# Substitutions in a minibinder against the Sigma D regulator

The target was the Sigma D regulator of Gammaproteobacteria.

Target sequence: MLEHCKDNVERWGGVSRILDGWLQQRQELIVEFCTVSGVHELGSNSQQDPAEGLQRFCELMVDYISAGHFEVYDHLIQEAEDFGDCSALELAKNVYPLISQTTERVLGFNDSLDAMINHEPDSPSLAHELSGIGETLVSRFELEDQMIERMHFAHKDLVANA

Starting binder sequence: RRLRRGYSIEQVRRFFERVKRFEPDRESLFSALLFIKHVHYDYGGYSLEEVLEIFREIVEDEELLEAALREAEELASR

Structure prediction before any mutation:
């Protein structure tokens, strides 16, 4: 039915707009991670207050994680269901638990940061925690990119050719 | 936080339903509660009472519900 095709195009475009905004948040998070990890120090001095930068990094990270769990994944799974894409839903079964594990590591990082900022005894080293959270974020982004590709962009030609 | 998004109780419900659907073990539902508790302070479009109502509807495991109530009381006692 032509009306069903128009509805799919509108829904697909709506999810694309949500993804664009979310991936903008991801870019901001990546930039802030590079800032706090000192990558900008190649060929220049860093003048940033480490505590303020770490706080902004954590806020961007929680914002990004929350938007994924409360909004983006919901839309991706719903789109796969709307298209009857059983293989995409099987991917979600494999990927979703791994994404959840990275959420737990983000919460652990925030707890460690609170300890470091408050100068608590036996707090973890900043370099160790940043290395760990960086690896965690890369793993999460790769998992999310699999979901985005299979649950959204795989449908692009279907809606474009309808 | 200036650009914080307020999430609705219905978004929380769908999050729990996704966890139950894709991560059927009881540890995953409890971890989801801990995440919601963690972000509740910053993103409070919902109350902990509303979250526990959802838990009661979705989780039929009384031990998990009791653990969730203990976590909610720790938050309320601050």
């Amino acid at each position: 039915m032509l009306e069903h095709c128009k509805d799919n195009v509108e829904r697909w475009g709506g999810v694309s707009r949500i993804l664009d905004g979310w991936l903008q948040q991801r870019q901001e998070l990546i930039v802030e991670f590079c800032t706090v990890s000192g990558v900008h120090e190649l060929g220049s001095n860093s003048q940033q207050d480490p505590a303020e930068g770490l706080q902004r990094f954590c806020e961007l990270m929680v914002d990004y994680i929350s938007a994924g769990h409360f909004e983006v994944y919901d839309h991706l799974i719903q789109e796969a269901e709307d298209f009857g894409d059983c293989s995409a839903l099987e991917l979600a079964k494999n990927v979703y638990p791994l994404i959840s594990q990275t959420t737990e590591r983000v919460l652990g990082f925030n707890d460690s940061l609170d300890a470091m900022i408050n100068h608590e005894p036996d707090s973890p080293s900043l370099a160790h925690e940043l290395s760990g959270i960086g690896e965690t974020l890369v793993s999460r982004f790769e998992l999310e990119d699999q979901m985005i590709e299979r649950m959204h962009f795989a449908h692009k030609d279907l809606v474009a050719n309808a | 936080r200036r650009l914080r998004r307020g999430y609705s109780i219905e978004q929380v419900r769908r999050f729990f339903e996704r966890v139950k659907r894709f991560e059927p073990d009881r540890e995953s539902l409890f971890s989801a509660l801990l995440f919601i508790k963690h972000v509740h302070y910053d993103y409070g479009g919902y109350s902990l009472e509303e979250v526990l109502e959802i838990f009661r509807e979705i989780v039929e495991d009384e031990e998990l519900l009791e653990a969730a109530l203990r976590e909610a009381e720790e938050l309320a006692s601050r």

All structures and effects on binding were computed rather than measured, with each verdict resting on how a structure prediction model scored the interface.

## Contacts around target Y96 and F70

The V19Y/R21Y mutant, altered in binder helix 1, scored below the starting design. V19 had only grazed target Y96, whereas tyrosine packed against target H69, Y96 and S100 and hydrogen-bonded to S100. However, Y21 gave up the salt bridge to target E81, and binder R18 lost several contacts, possibly through crowding. The starting sequence remained the working design.

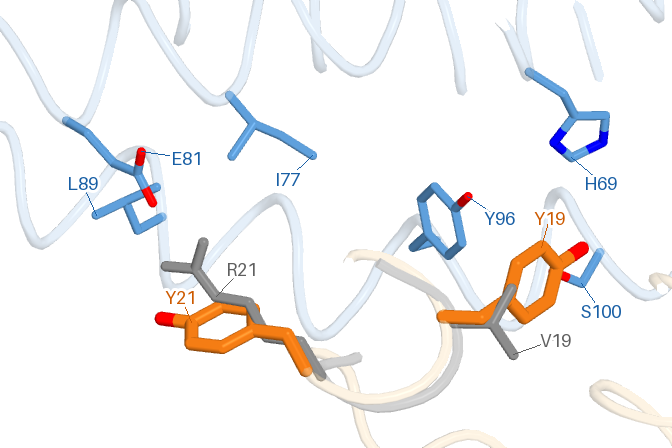
V19Y/R21Y near target H69, E81, Y96 and S100, with old side chains in gray, new ones in orange and target residues in blue. Throughout, dashed lines are the polar contacts of just the one model drawn; a bond that most other predictions lack is treated as absent in the text.

The loop substitutions Y7W/Y43W were predicted to be tolerated, without a gain, and were not kept. W7 still covered target S66 and F70 but packed on A67 instead of hydrogen-bonding to its backbone. W43 traded hydrogen bonds with target D63 for packing on E59, and binder R2 formed a salt bridge to that glutamate.

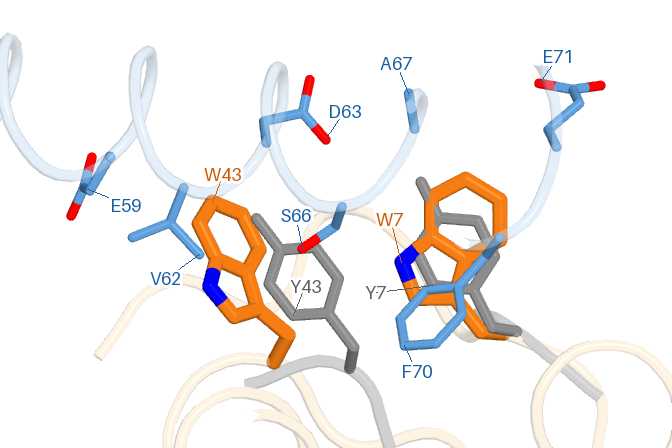
Y7W/Y43W beside target E59, V62, D63, S66, A67 and F70.

Y7K/F35L was predicted to diminish binding sharply. K7 lost the hydrogen bond to target A67. In helix 2, F35 had lain against target I65, S66, H69, F70, T103 and L107, of which leucine reached only H69, F70 and L107. Binder R5 also lost its salt bridge to target E71. Removing both rings probably left this largely nonpolar surface poorly covered.

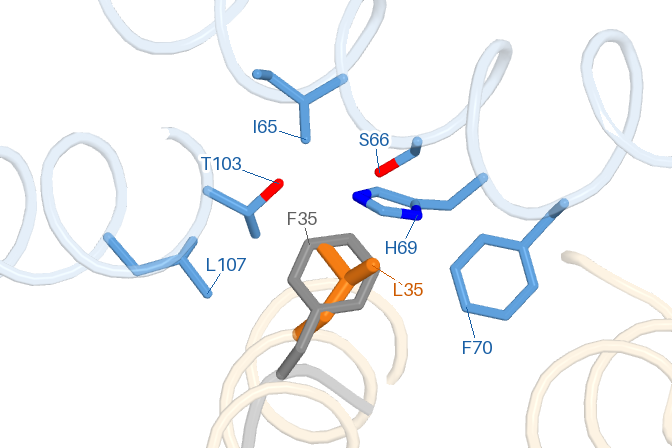
F35L among target I65, S66, H69, F70, T103 and L107.

The predicted effect of V19F/H38E was negative. F19, in helix 1, added packing on target Y96 and S100, while E38, in helix 2, kept the contact with target L107. The contacts did not explain the decline, although a carboxylate may be a poor neighbour for leucine.

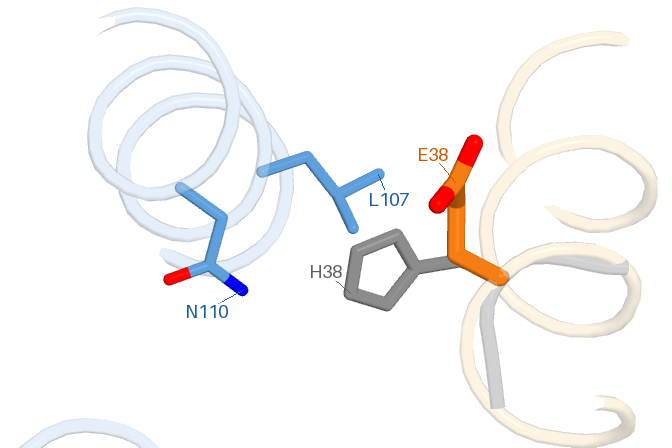
H38E next to target L107 and N110.

## Helix 1 and its neighbours

R14A/F22E scored far below the working design, and its placement on the target was too uncertain to assign contacts. In helix 1, R14 had formed a salt bridge with target D74, and F22 had rested on target I77, A92, K93 and Y96. Alanine cannot pair with an acid, and glutamate is a poor substitute for a nonpolar ring, so either substitution could have been responsible.

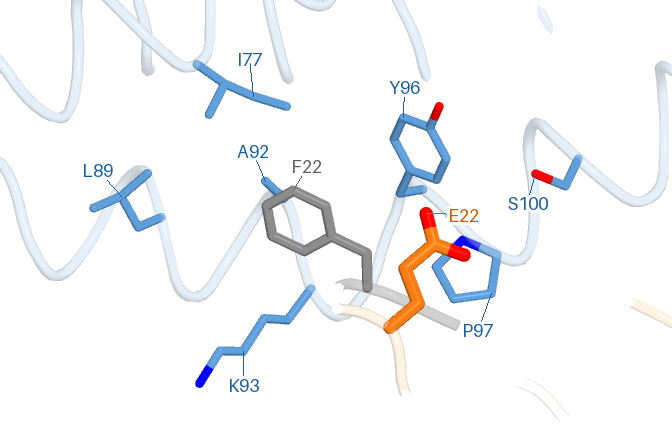
F22E near target I77, A92, K93 and Y96, with the mutant laid onto the earlier design's pose.

Y7R/R14Y was also far inferior by the score and yielded no reliable binding geometry. It removed both the loop tyrosine on target S66, A67 and F70 and the charge that had paired with target D74.

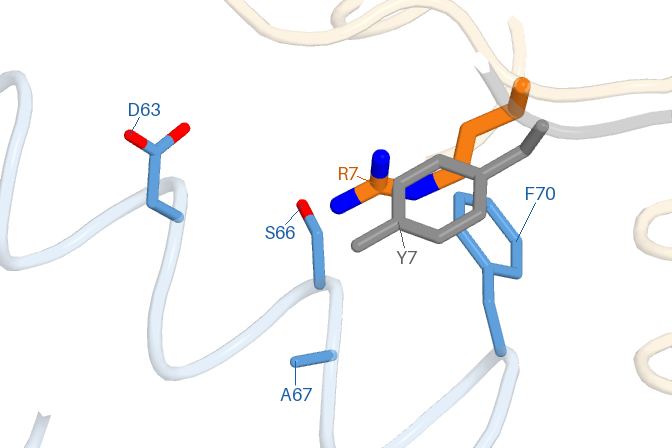
Y7R with target D63, S66, A67 and F70.

R18T/F30R was predicted to boost binding and became the working design. R18 had made a salt bridge with target D74, hydrogen-bonded to the H69 backbone and packed on I77 and Y96; threonine touched only Y96. Position 30, in helix 2, had no stable contact before or after, and binder Y43 loosened its hold on target V62 and D63. The contacts therefore did not account for the gain.

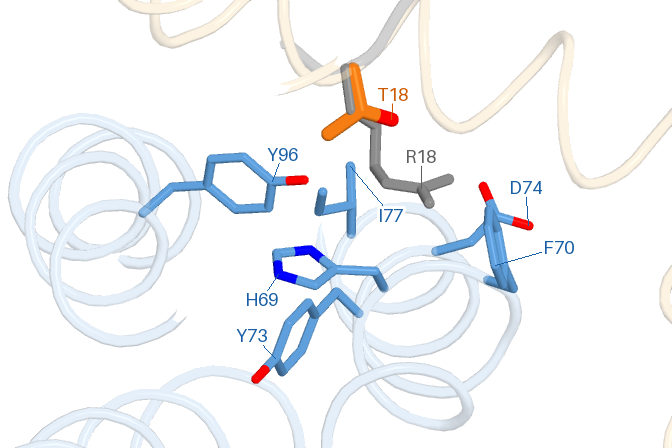
R18T near target H69, D74, I77 and Y96.

T18R/H38F scored below the new working design. The restored arginine left target Y96 and regained D74 and I77, and binder R30 paired with target E104. F38 packed on target L107 and N110 but could not make the hydrogen bond that H38 had formed with target D111. Because both positions changed, the reversion did not isolate the value of T18.

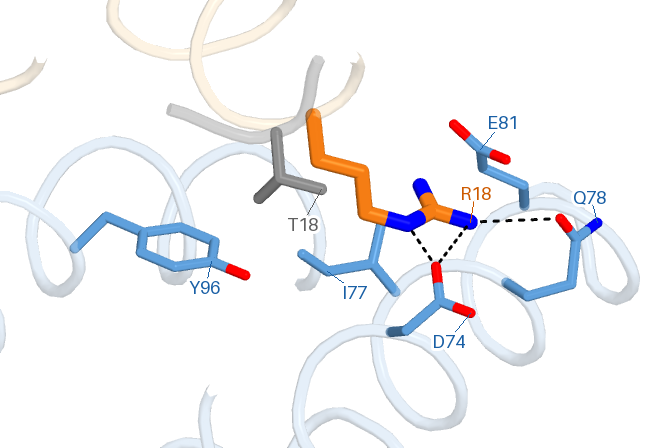
T18R near target D74, I77 and Y96.

## Helix 2 and adjoining contacts

E23F/F35H was predicted to be damaging. In the loop after helix 1, F23 retained target Y96 but lost P97 and the hydrogen bond to S100, while binder F22 drew away from target A92 and Y96. H35 preserved the packing partners of phenylalanine and hydrogen-bonded to target S66. A bulky loop residue or a more polar ring at position 35 could explain the result.

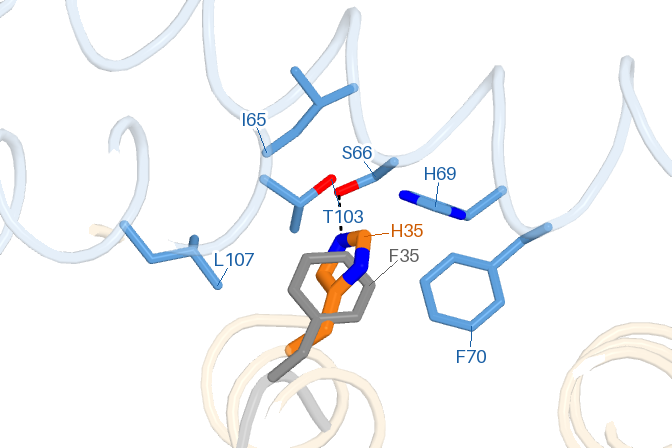
F35H among target I65, S66, H69, F70, T103 and L107.

F15Y/E23A was superior by the score and was carried forward. Y15, in helix 1, kept the packing on target H69 and F70; A23 stayed on target Y96 and P97 without the S100 hydrogen bond. Binder V12 now reached target F70, R30 paired with target E104, and S31 bonded to the target S100 backbone, although Q11 and F35 lost contacts. Removing a charge from a nonpolar patch may have helped, but neither substitution was tested alone.

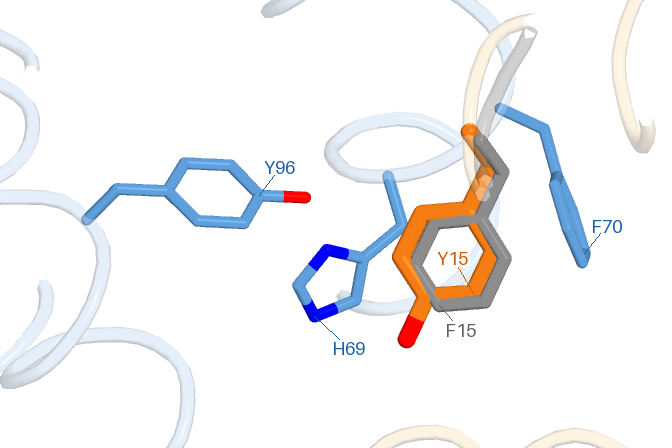
F15Y beside target H69, F70 and Y96.

The predicted effect of F35V/L75H was negative. Valine reached only target F70, losing I65, S66, H69 and T103, which suggested that it was too short for the site. Position 75, in helix 4, stayed marginal to target E104, and binder S31 lost its hydrogen bond to that residue.

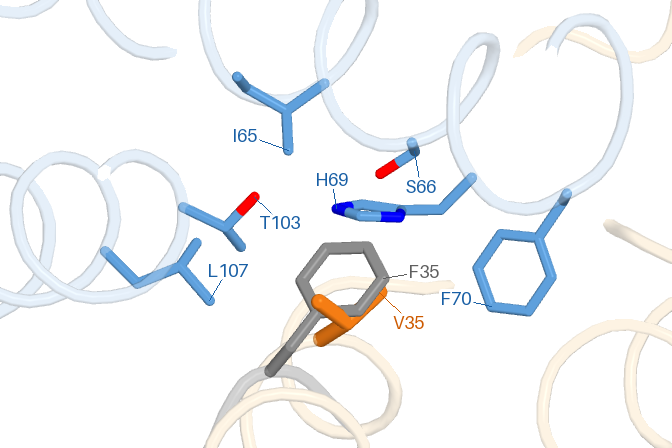
F35V among target I65, S66, H69, F70, T103 and L107.

L34I/F35Y scored below the working design. I34 lost the packing of leucine on target E104. Y35 gained hydrogen bonds to target V62 and S66 but no longer packed on H69. Binder S31 left target S100, and binder E27 came close to the like-charged target E104. Accommodating the hydroxyl or the branched isoleucine may have shifted helix 2.

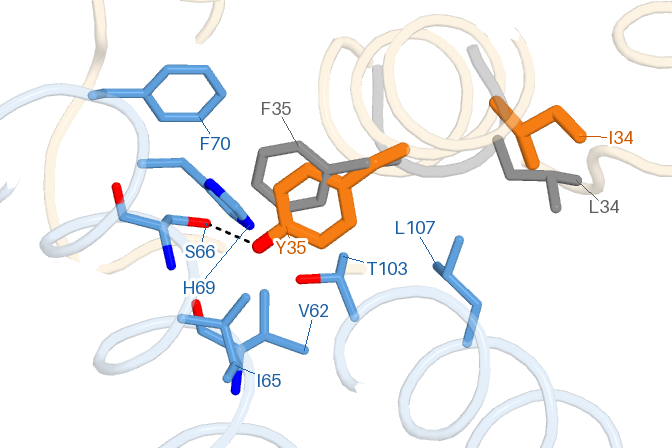
L34I/F35Y near target V62, I65, S66, F70, T103 and L107.

R21K/F35N was predicted to diminish binding. K21 conserved the salt bridge to target E81, whereas N35 reached only target F70 and T103, and binder S31 lost its bond to target E104. The small, polar asparagine was the likelier cause.

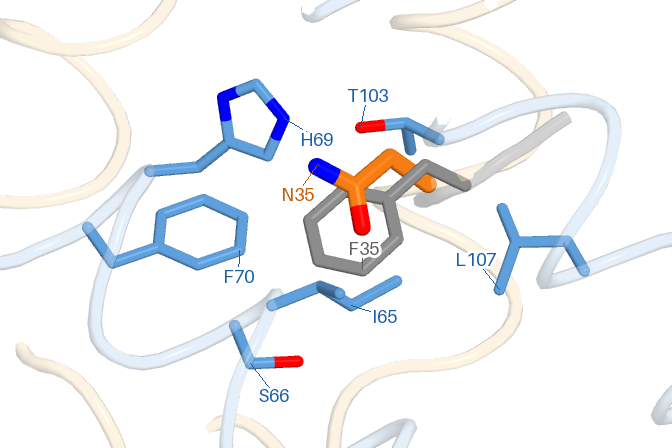
F35N among target I65, S66, H69, F70, T103 and L107.

The loop mutant A23V/Y41M was inferior by the score. V23 touched target Y96 and P97 as alanine had. Y41 had packed on target S66 and F70 and hydrogen-bonded to S66, while methionine made no lasting contact. That loss, together with the broken salt bridge between binder R30 and target E104, plausibly contributed.

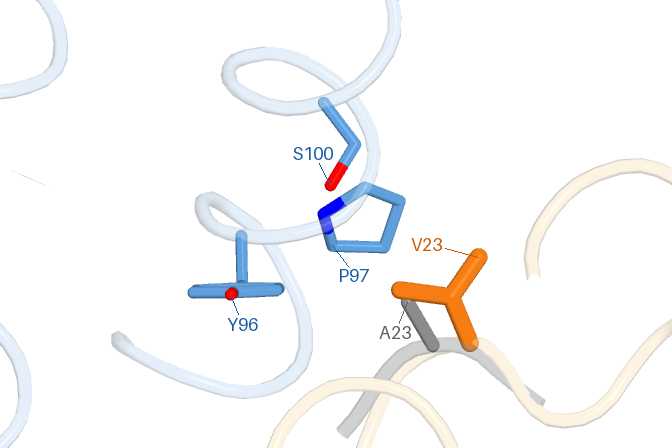
A23V against target Y96, P97 and S100.

## The N-terminal region and peripheral positions

Y7I/Y15I was predicted to be damaging. I7 kept target F70 but lost S66 and the hydrogen bond to A67. I15 still met target H69 and F70, although binder V12 lost F70. Branched aliphatic side chains apparently suited this aromatic surface less well than flat rings.

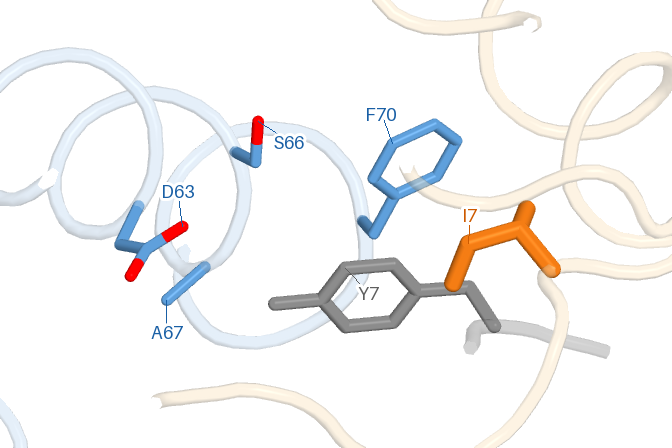
Y7I near target D63, S66, A67 and F70.

R4I/Q11E scored below the working design. R4, in the N-terminal loop, had merely brushed target E59; isoleucine packed on target V62 and D63 and made a backbone hydrogen bond to D63. Position 11, in helix 1, remained peripheral, and binder V12 lost target F70. The contacts gave no clear explanation, but both substitutions shifted the charge toward negative near target acids, including E71.

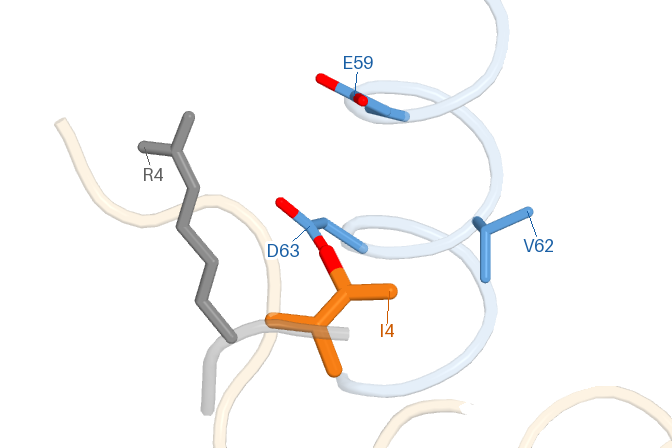
R4I beside target E59, V62 and D63.

The predicted effect of Y15P/L75Y was strongly negative. P15 still touched target H69 and F70, and Y75 made no persistent contact. Binder S31 lost target S100, and L34 lost target E104. Proline lacks the amide hydrogen needed within a helix and may have distorted helix 1.

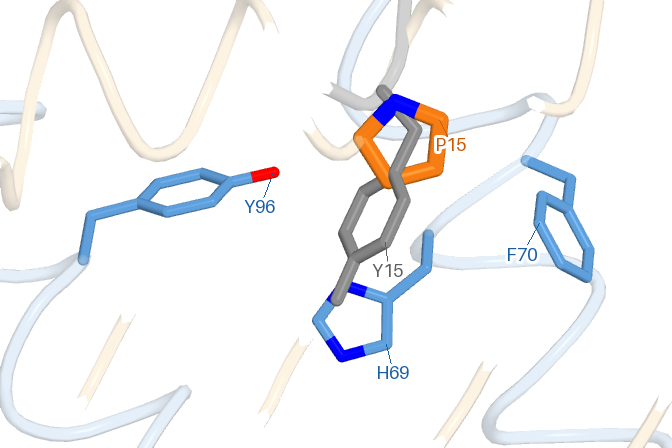
Y15P beside target H69, F70 and Y96.

R5Q/D25E was predicted to be neutral and was not adopted. Loop position 5 had no stable contact with either side chain, and loop position 25 only grazed target P97 in both forms.

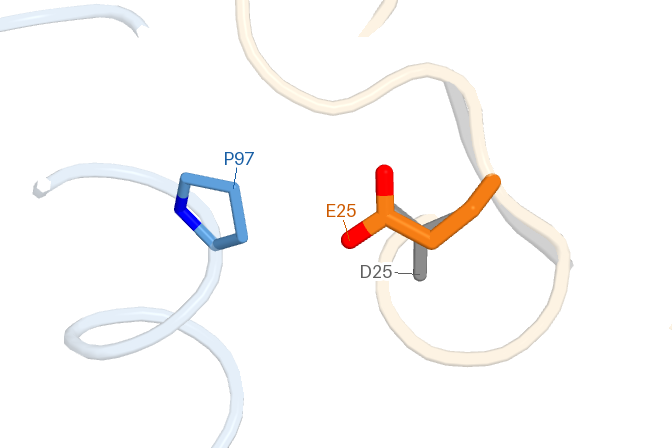
D25E near target P97.

## The interface as a whole

The best design carried F15Y/R18T/E23A/F30R. It scored far above the starting design, and its interface was predicted with confidence.

Final binder sequence: RRLRRGYSIEQVRRYFETVKRFAPDRESLRSALLFIKHVHYDYGGYSLEEVLEIFREIVEDEELLEAALREAEELASR

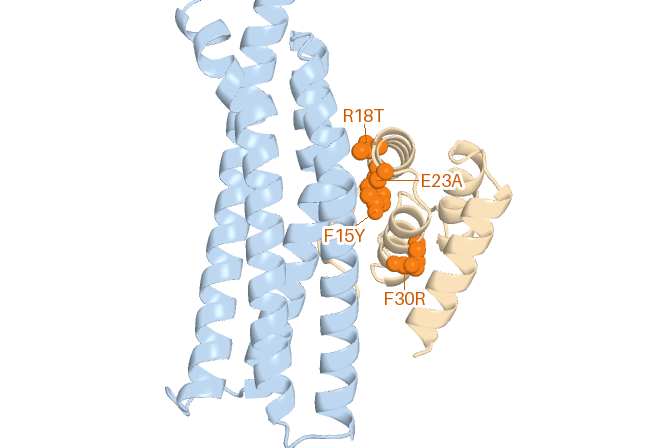
The final complex, with the target in pale blue, the binder in pale orange and the side chains that differ from the start as orange spheres.

Because substitutions were paired, preferences at single positions remained inferences. The predictions favored an aromatic cluster around target S66, H69 and F70: binder Y7 (tryptophan was tolerated), Y15, F35 and Y41, supported by V12 and I36. Every mutant that replaced F35 scored lower, whether the replacement was aliphatic, polar or another ring. At the patch around target I77 and Y96, they favored binder F22 flanked by the small T18 and A23. Positive side chains at binder positions 14, 21 and 30 complemented target D74, E81 and E104, while binder S31 hydrogen-bonded to target S100 and E104, and H38 lay on target L107.

The predictions disfavored mutants with a nonaromatic residue at binder position 7, a ring at 19, an acid at 22, proline in helix 1 or no positive charge at 14. Extra contacts alone did not raise the score, so the favored binder kept its aromatic packing and used salt bridges at the edges.